The target was a putative bacterial pterin-4-alpha-carbinolamine dehydratase: MTAQELAQQHCTPQKGAHKRLSGETLAKHLLTVPGWIEADNHIAKDFQFTDYEQVVGFVNQVAALATAEDHHPDIMFGFNRVRIVFTTHSVRGVSMNDLICAARIEAMRSA

The starting minibinder was: GSEEEKKIKEFLDEELEKAKEKNPKLGEVVAKWVENIFESYKKKGKLPNETIRIYFWKDPKDEDDYSGIEFSKESLEEYLKR

The predicted pose of the binder on its target:
């Protein structure tokens, strides 16, 4: 599946352990979203910006996406940096929802 | 709107004020997020089904020193019981 194809999908309720991604399956999906790294059943990426106005603009775009998909990351932001962290609590780990949202965020930046 | 809508607005406004009291930069971002949540509720009748966590790094040299808030479904449900 290409990054563009993944970014066109929508988050859906994730139920059951079979929806959890791990190991090589997760690693292969992460290749489609460069810079997103798995740790402790989460995926995360840091984004760097030249000024705070760009940080606020980016965080606000992520907020709109998260509300539209009903799948919300943890967001940490500073004057020049944002860290976005996704996980899917209902599967106690990473699901396709996390990857879809990561891909949608990457698509926002390429547009 | 409805009595539930008014309570949801009150809850979101209180959470925004907590964020502003902790840090103006955190408040700036939370204000937009609160707006998105309330508009989504008005259009679709749905609230976030997950805890939303937003943190501001006050000192770029110390990532463990931050201001943050959490919006949880449980906190909202408790508020609606008032």
């Amino acid at each position: 599946m290409t990054a563009q194809e993944l970014a066109q999908q929508h988050c859906t309720p994730q139920k059951g352990a079979h929806k959890r991604l791990s190991g090589e399956t997760l690693a292969k999906h992460l290749l489609t979203v460069p810079g997103w790294i798995e740790a402790d059943n989460h995926i995360a990426k840091d984004f760097q910006f030249t000024d705070y106005e760009q940080v606020v603009g980016f965080v606000n775009q992520v907020a709109a996406l998260a509300t539209a998909e009903d799948h919300h990351p943890d967001i940490m932001f500073g004057f020049n940096r944002v860290r976005i962290v996704f996980t899917t609590h209902s599967v106690r780990g990473v699901s396709m929802n996390d990857l879809i949202c990561a891909a949608r965020i990457e698509a926002m930046r390429s547009a | 709107g409805s009595e539930e809508e008014k309570k949801i607005k009150e809850f979101l406004d209180e959470e925004l004020e907590k964020a502003k009291e902790k840090n103006p930069k955190l408040g700036e971002v939370v204000a937009k997020w609160v707006e998105n949540i309330f508009e989504s509720y008005k259009k679709k009748g749905k609230l976030p089904n997950e805890t939303i966590r937003i943190y501001f790094w006050k000192d770029p040299k110390d990532e463990d020193d931050y201001s943050g808030i959490e919006f949880s479904k449980e906190s909202l449900e408790e508020y609606l019981k008032r």

The site combined a helical face (target Y52 to A68), a loop (target D70 to P73) and a strand running into a turn (target D74 to R81). The binder laid its second helix against that face and paired its first strand with the target's. All structures and binding effects were computed, not measured. Each mutant was compared with the parent, the best design so far, and residues are the binder's unless marked as the target's.

## Mutant 1: L26Y + Y55M

L26 grazed target F77, while Y55 lay against target M76 and paired through its backbone with target I75 and F77. Predicted engagement waned sharply. Y26 reached target F77 and M55 kept the strand pairing, so the new contacts did not explain the drop.

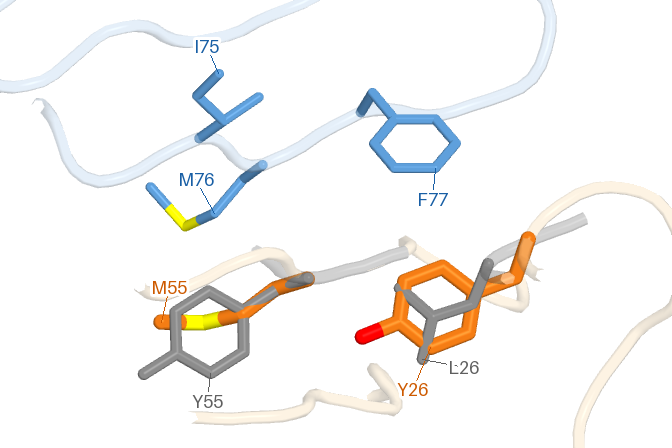
Y55M and L26Y near target I75, M76 and F77, with old side chains gray, new ones orange and target residues blue. Dashes in these pictures mark polar contacts in a single prediction; some don't hold up in repeat predictions, and the text doesn't count them.

## Mutant 2: E50K + F56E

E50 hydrogen-bonded to target H71 and the H72 backbone, and F56 covered target F77, G78 and F79. The variant's modelled engagement faded. K50 lost target H71, and E56 kept only target F77. A carboxylate probably suited that nonpolar patch poorly.

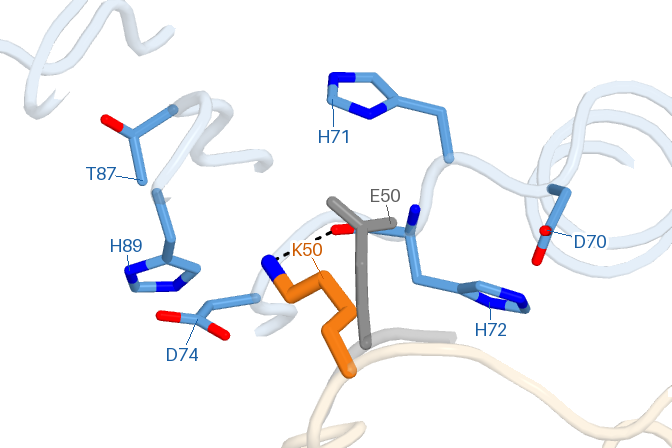
E50K beside target H71 and H72.

## Mutant 3: E50Y + R53E

E50 held the target's histidine loop, and R53 formed a salt bridge with target D74. With these edits, the target was predicted to be held more weakly. Y50 lost the loop hydrogen bonds, and E53 put a negative charge beside target D74, plausibly turning attraction into repulsion.

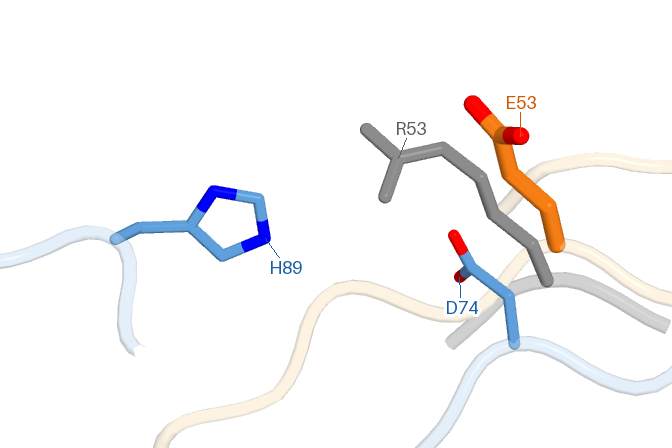
R53E near target D74 and H89.

## Mutant 4: K32S + W33Y + I52S + F56Y

K32 rested on target N60, W33 on target A63, H72 and I75, I52 on target H72, and F56 on the target's turn. The mutant was expected to bind worse. Y33 and S52 added hydrogen bonds, but contact with target N60 thinned, and Y33 and Y56 missed target I75 and F79, respectively. The polar gains apparently did not repay the lost packing.

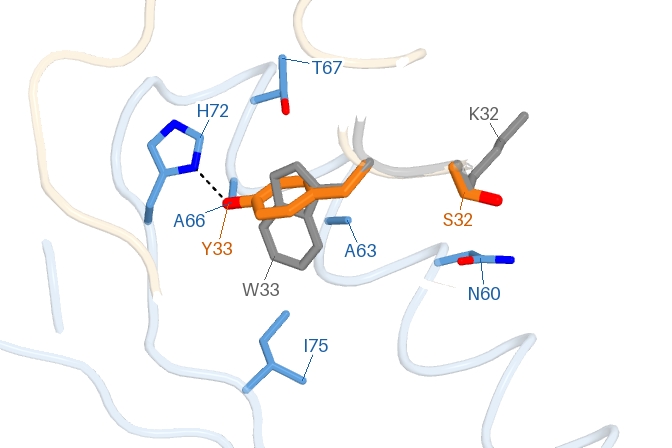
W33Y and K32S near target N60, A63, H72 and I75.

## Mutant 5: L26F + V29A + E50H + I52V

L26 skimmed target F77, V29 sat against target V59 and F77, and E50 and I52 met the histidine loop. Computed engagement fell steeply. F26 reached target F77 and V52 kept target H72, but A29 lost target V59 and H50 traded its hydrogen bonds for contact with target H89. Either loss could have contributed.

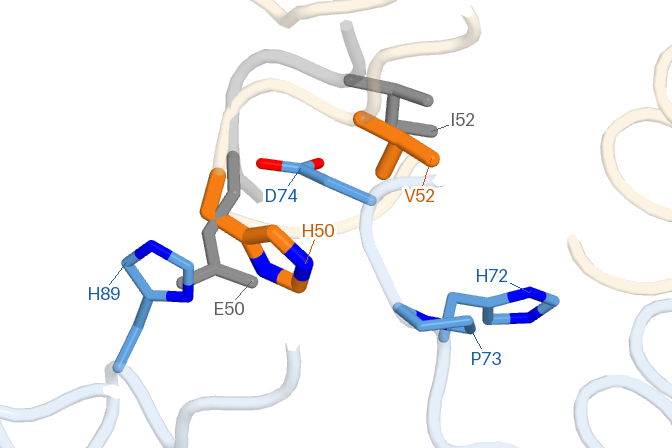
E50H and I52V near target H72 and H89, with the old binder laid onto the new pose.

## Mutant 6: L26I + N49Q + F56S

L26 lay at the edge of target F77, N49 made a backbone hydrogen bond to target D70, and F56 spanned the turn. The variant's predicted engagement declined. I26 and S56 both met target F77, S56 with a hydrogen bond, but Q49 lost its bond. Serine was probably too small to cover target G78 and F79.

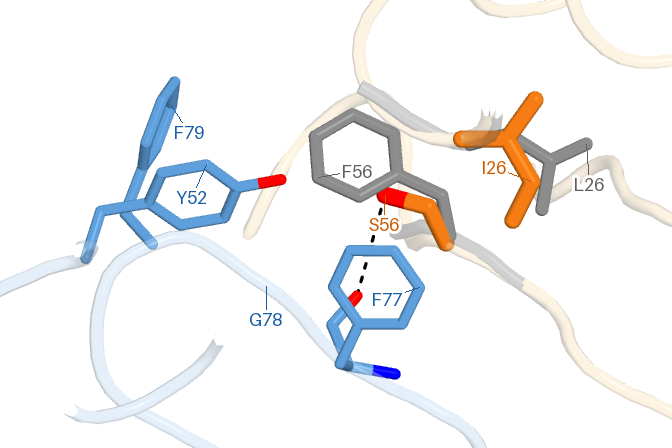
F56S and L26I near target F77, G78 and F79.

## Mutant 7: P48D + Y55I

P48 brushed target D70 and H72, and Y55 covered target M76. The modelled hold on the target became much weaker. I55 retained tyrosine's contacts. D48 hydrogen-bonded to target H72 but sat near the like-charged target D70, whose bond to N49 vanished, suggesting repulsion.

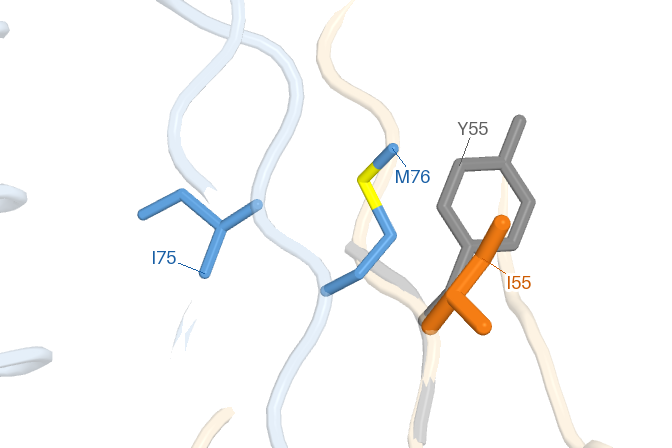
Y55I beside target I75 and M76.

## Mutant 8: L26I + N36W + R53Q

L26 was peripheral, N36 touched target T67, and R53 paired with target D74. Given these edits, the binder was predicted to bind far worse. I26 stayed peripheral, Q53 lost the salt bridge, and W36 spread across target A63, A64 and T67. Contacts shifted along the target's loop, so the bulky indole may have disturbed the fit.

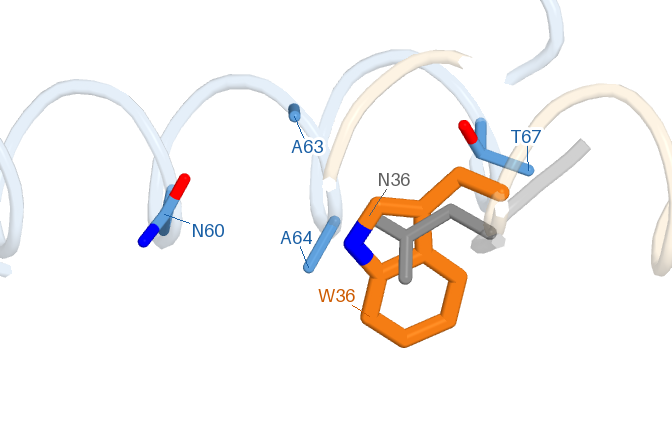
N36W against target A63, A64 and T67.

## Mutant 9: L26I + I54Y + E63D

L26 grazed target F77, I54 leaned on it, and E63 formed salt bridges with target R81 and R83. Predicted engagement persisted about unchanged, and the parent stayed. I26 remained marginal, Y54 moved to target I75, and D63 reached only target R81. W33 lost its contacts, perhaps with the larger Y54 compensating.

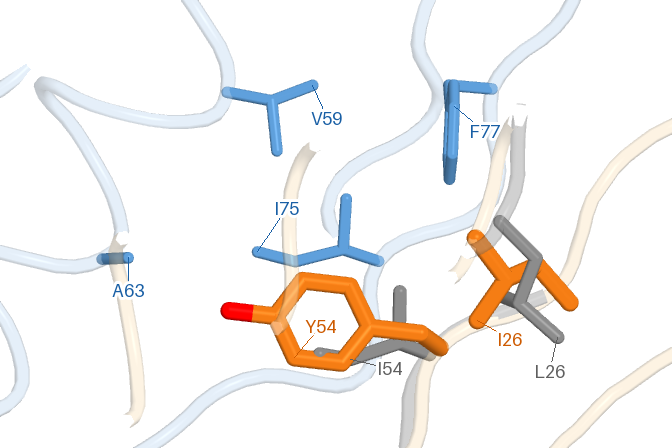
I54Y and L26I near target I75 and F77.

## Mutant 10: E50N + K58V

E50 bonded to the histidine loop, and K58 only brushed target F79. The variant's computed engagement remained steady, so the parent was kept. V58 made no lasting contact. N50 lost target H71 but still bonded to the target H72 backbone, suggesting that the H71 contact was dispensable.

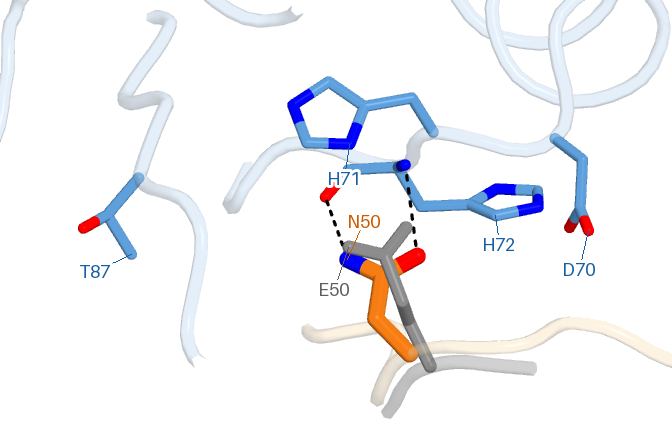
E50N beside target H71 and H72.

## Mutant 11: V29A + F56V

V29 and F56 both touched target F77, also reaching target V59 and the turn, respectively. The target was expected to be held more weakly. Both smaller residues kept only target F77, probably leaving the surrounding hydrophobic surface underfilled.

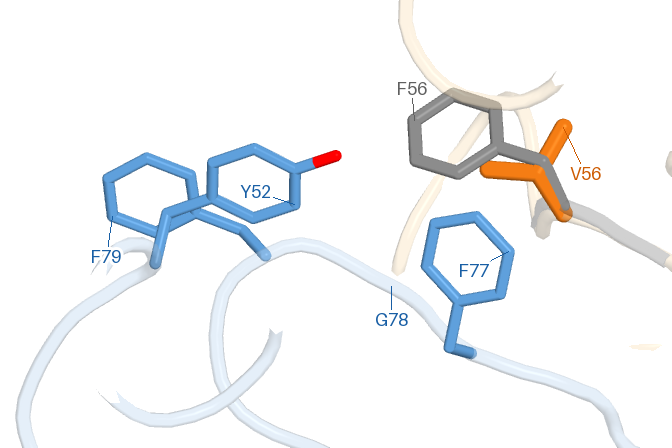
F56V near target F77, G78 and F79.

## Mutant 12: E50K + I52V + F56E + K58R

E50 and I52 met the histidine loop, F56 covered the turn, and K58 skimmed target F79. Modelled binding was far worse. K50 exchanged target H71 for H89, V52 kept target H72, and R58 made no stable contact. E56 again uncovered the turn, a likely cost, though the contacts did not explain the deeper fall than in mutant 2.

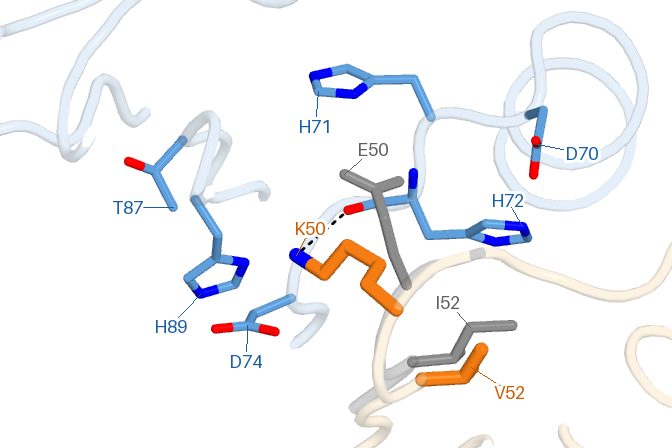
E50K and I52V near target H71, H72 and H89.

## Mutant 13: E21K + W33F + K58P

E21 lay away from the target, W33 touched target A63, H72 and I75, and K58 grazed target F79. Predicted engagement intensified, and this mutant became the parent. K21 made no contact, F33 kept target A63 and I75, and P58 settled against target F79. W57 gave up some packing but gained a backbone hydrogen bond to target R81. A snugger ring or a stiffer loop may have helped.

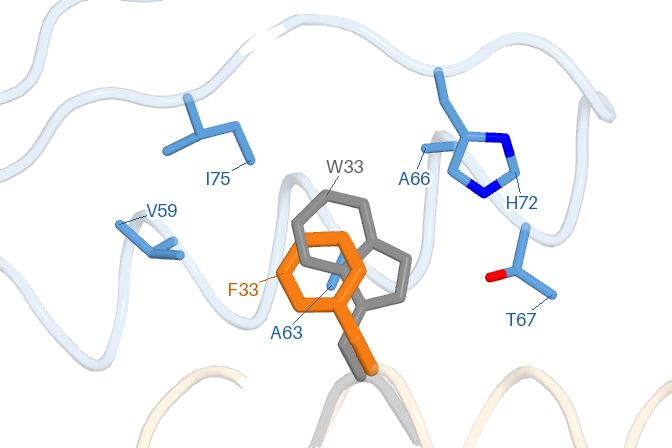
W33F near target A63, H72 and I75.

## Mutant 14: F33Y + N49V + R53Q + Y55L

F33 sat on target A63 and I75, N49 now only skimmed target D70, R53 paired with target D74, and Y55 covered target M76. The variant's expected engagement held level, leaving the parent in place. Y33 traded target I75 for a hydrogen bond to target H72, V49 stayed marginal, and Q53 and L55 preserved the strand pairing. Neither the salt bridge nor the ring at 55 seemed essential here.

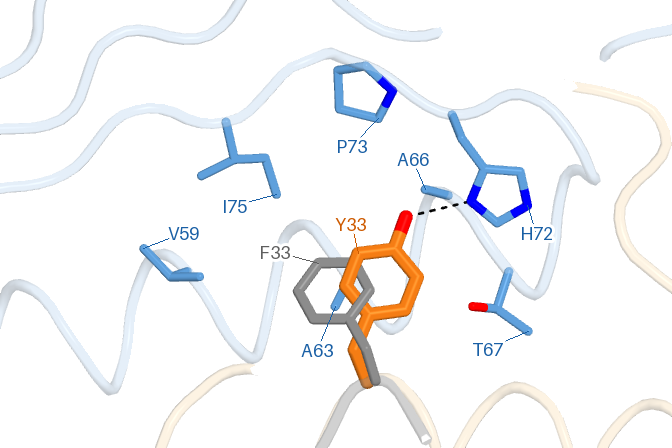
F33Y near target A63, H72 and I75.

## Mutant 15: K25A + E28L + K32R

K25 lay against target Y52 and F79, E28 brushed target Y52 and V56, and K32 rested on target N60. The computed hold on the target loosened. L28 gained target V56 and R32 kept target N60, but A25 lost target F79. Lysine's long aliphatic stem may have been useful between the target's aromatic rings.

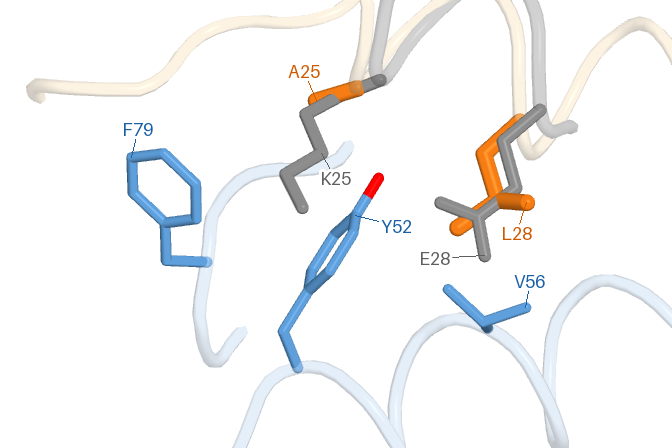
K25A and E28L near target Y52, V56 and F79.

## Mutant 16: E28L + V29I + K32V + P58F

E28 skimmed the target helix, V29 met target V59 and F77, K32 touched target N60, and P58 touched target F79. The mutant was predicted to bind much worse. L28 stayed marginal, I29 added target V56, and V32 kept target N60. F58 drew back from target F79, and W57 lost its bond to target R81. Crowding at 29 or a loosened loop were possible causes.

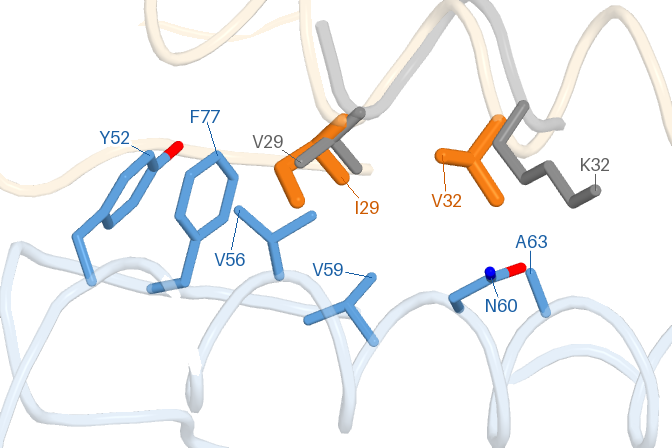
V29I and K32V near target V56, V59, N60 and F77.

## Mutant 17: N36L + N49S

N36 touched target T67, and N49 grazed target D70. Modelled engagement strengthened, and both edits entered the parent. S49 hydrogen-bonded to target D70 through backbone and side chain, while L36 covered target A63, A64 and T67. Tryptophan had reached the same residues, but leucine probably fitted this methyl-rich surface with less strain.

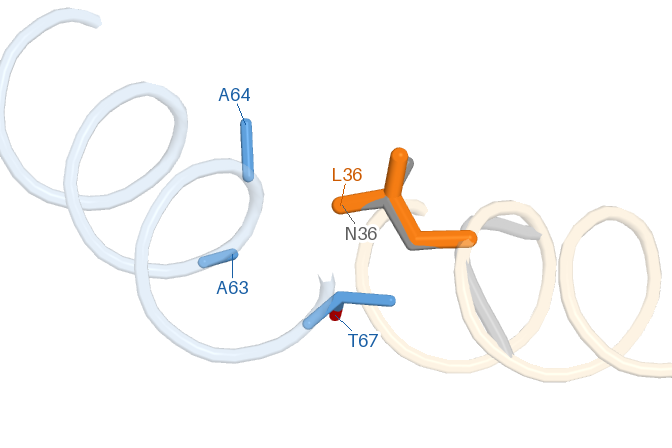
N36L against target A63, A64 and T67.

## Mutant 18: E4R + S40K + P60D + S67A

E4 and S67 lay off the interface, S40 brushed target T67, and P60 rested on target R81. The variant's predicted engagement rose, making it the parent. R4 and A67 made no contact. K40 lay along target T67 and bonded to its backbone, while D60 made a backbone hydrogen bond to target R81, replacing that of W57. Polar anchors at both ends of the site plausibly helped.

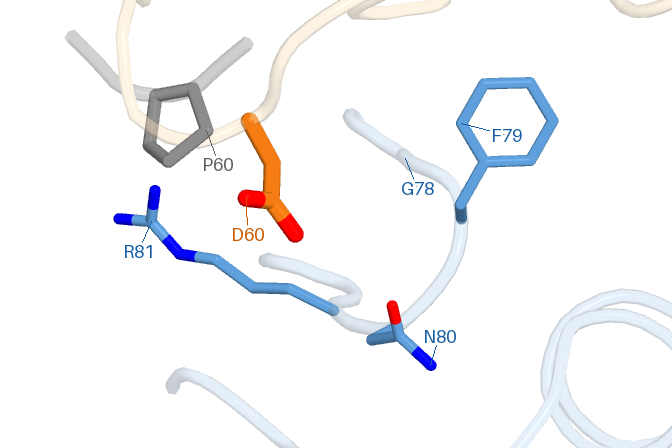
P60D near target N80 and R81.

## Mutant 19: F33Y + S49G + P58V

F33 touched target A63 and I75, S49 bonded to target D70, and P58 now only grazed target F79. The target was expected to be held about equally tightly, so the parent stayed. Y33 added a hydrogen bond to target H72, G49 lost target D70, and V58 remained marginal. Gain and loss may have cancelled, or both were minor.

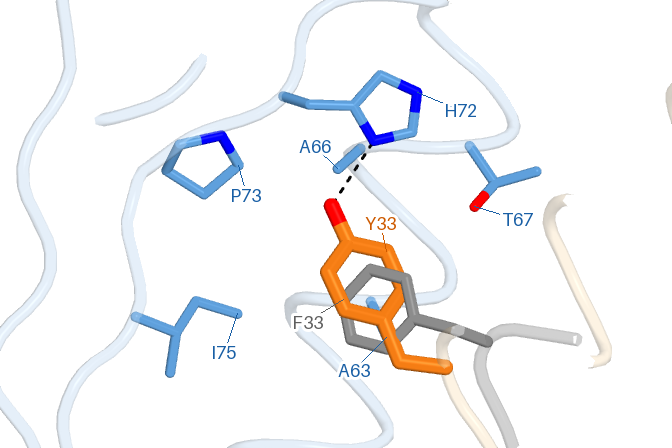
F33Y near target A63, H72 and I75.

## The final design

Mutant 18 was the best overall, predicted to bind far better than the start, with a confidently modelled interface. It carried E4R + E21K + W33F + N36L + S40K + N49S + K58P + P60D + S67A.

Its sequence was: GSEREKKIKEFLDEELEKAKKKNPKLGEVVAKFVELIFEKYKKKGKLPSETIRIYFWPDDKDEDDYAGIEFSKESLEEYLKR

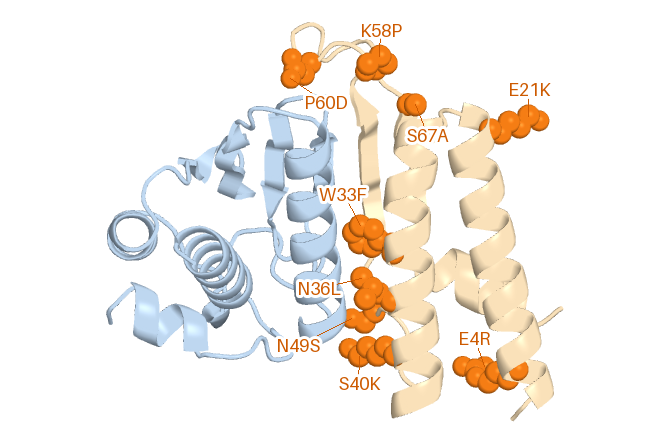
The final complex, with the target pale blue, the binder pale orange and side chains that differ from the start as orange spheres.

## What this target wants

Because edits came in groups, single-position preferences remained inferences. The predictions favored a binder strand paired with target I75 and F77 through positions 53 to 57, with F56 covering target F77 to F79. Every mutant that replaced F56 or V29 fared worse. On the helix, they favored valine at 29, phenylalanine or tyrosine at 33, leucine at 36, and long lysines at 25 and 32.

Around this core, they favored polar partners: K40 for target T67, E50 or N50 for the target H72 backbone, and D60 and an acid at 63 for target R81. The side-chain bonds from S49 and R53 appeared more negotiable. The predictions argued against acids at 48 and 53 beside target D70 and D74, tryptophan at 36, and small or charged residues at 56.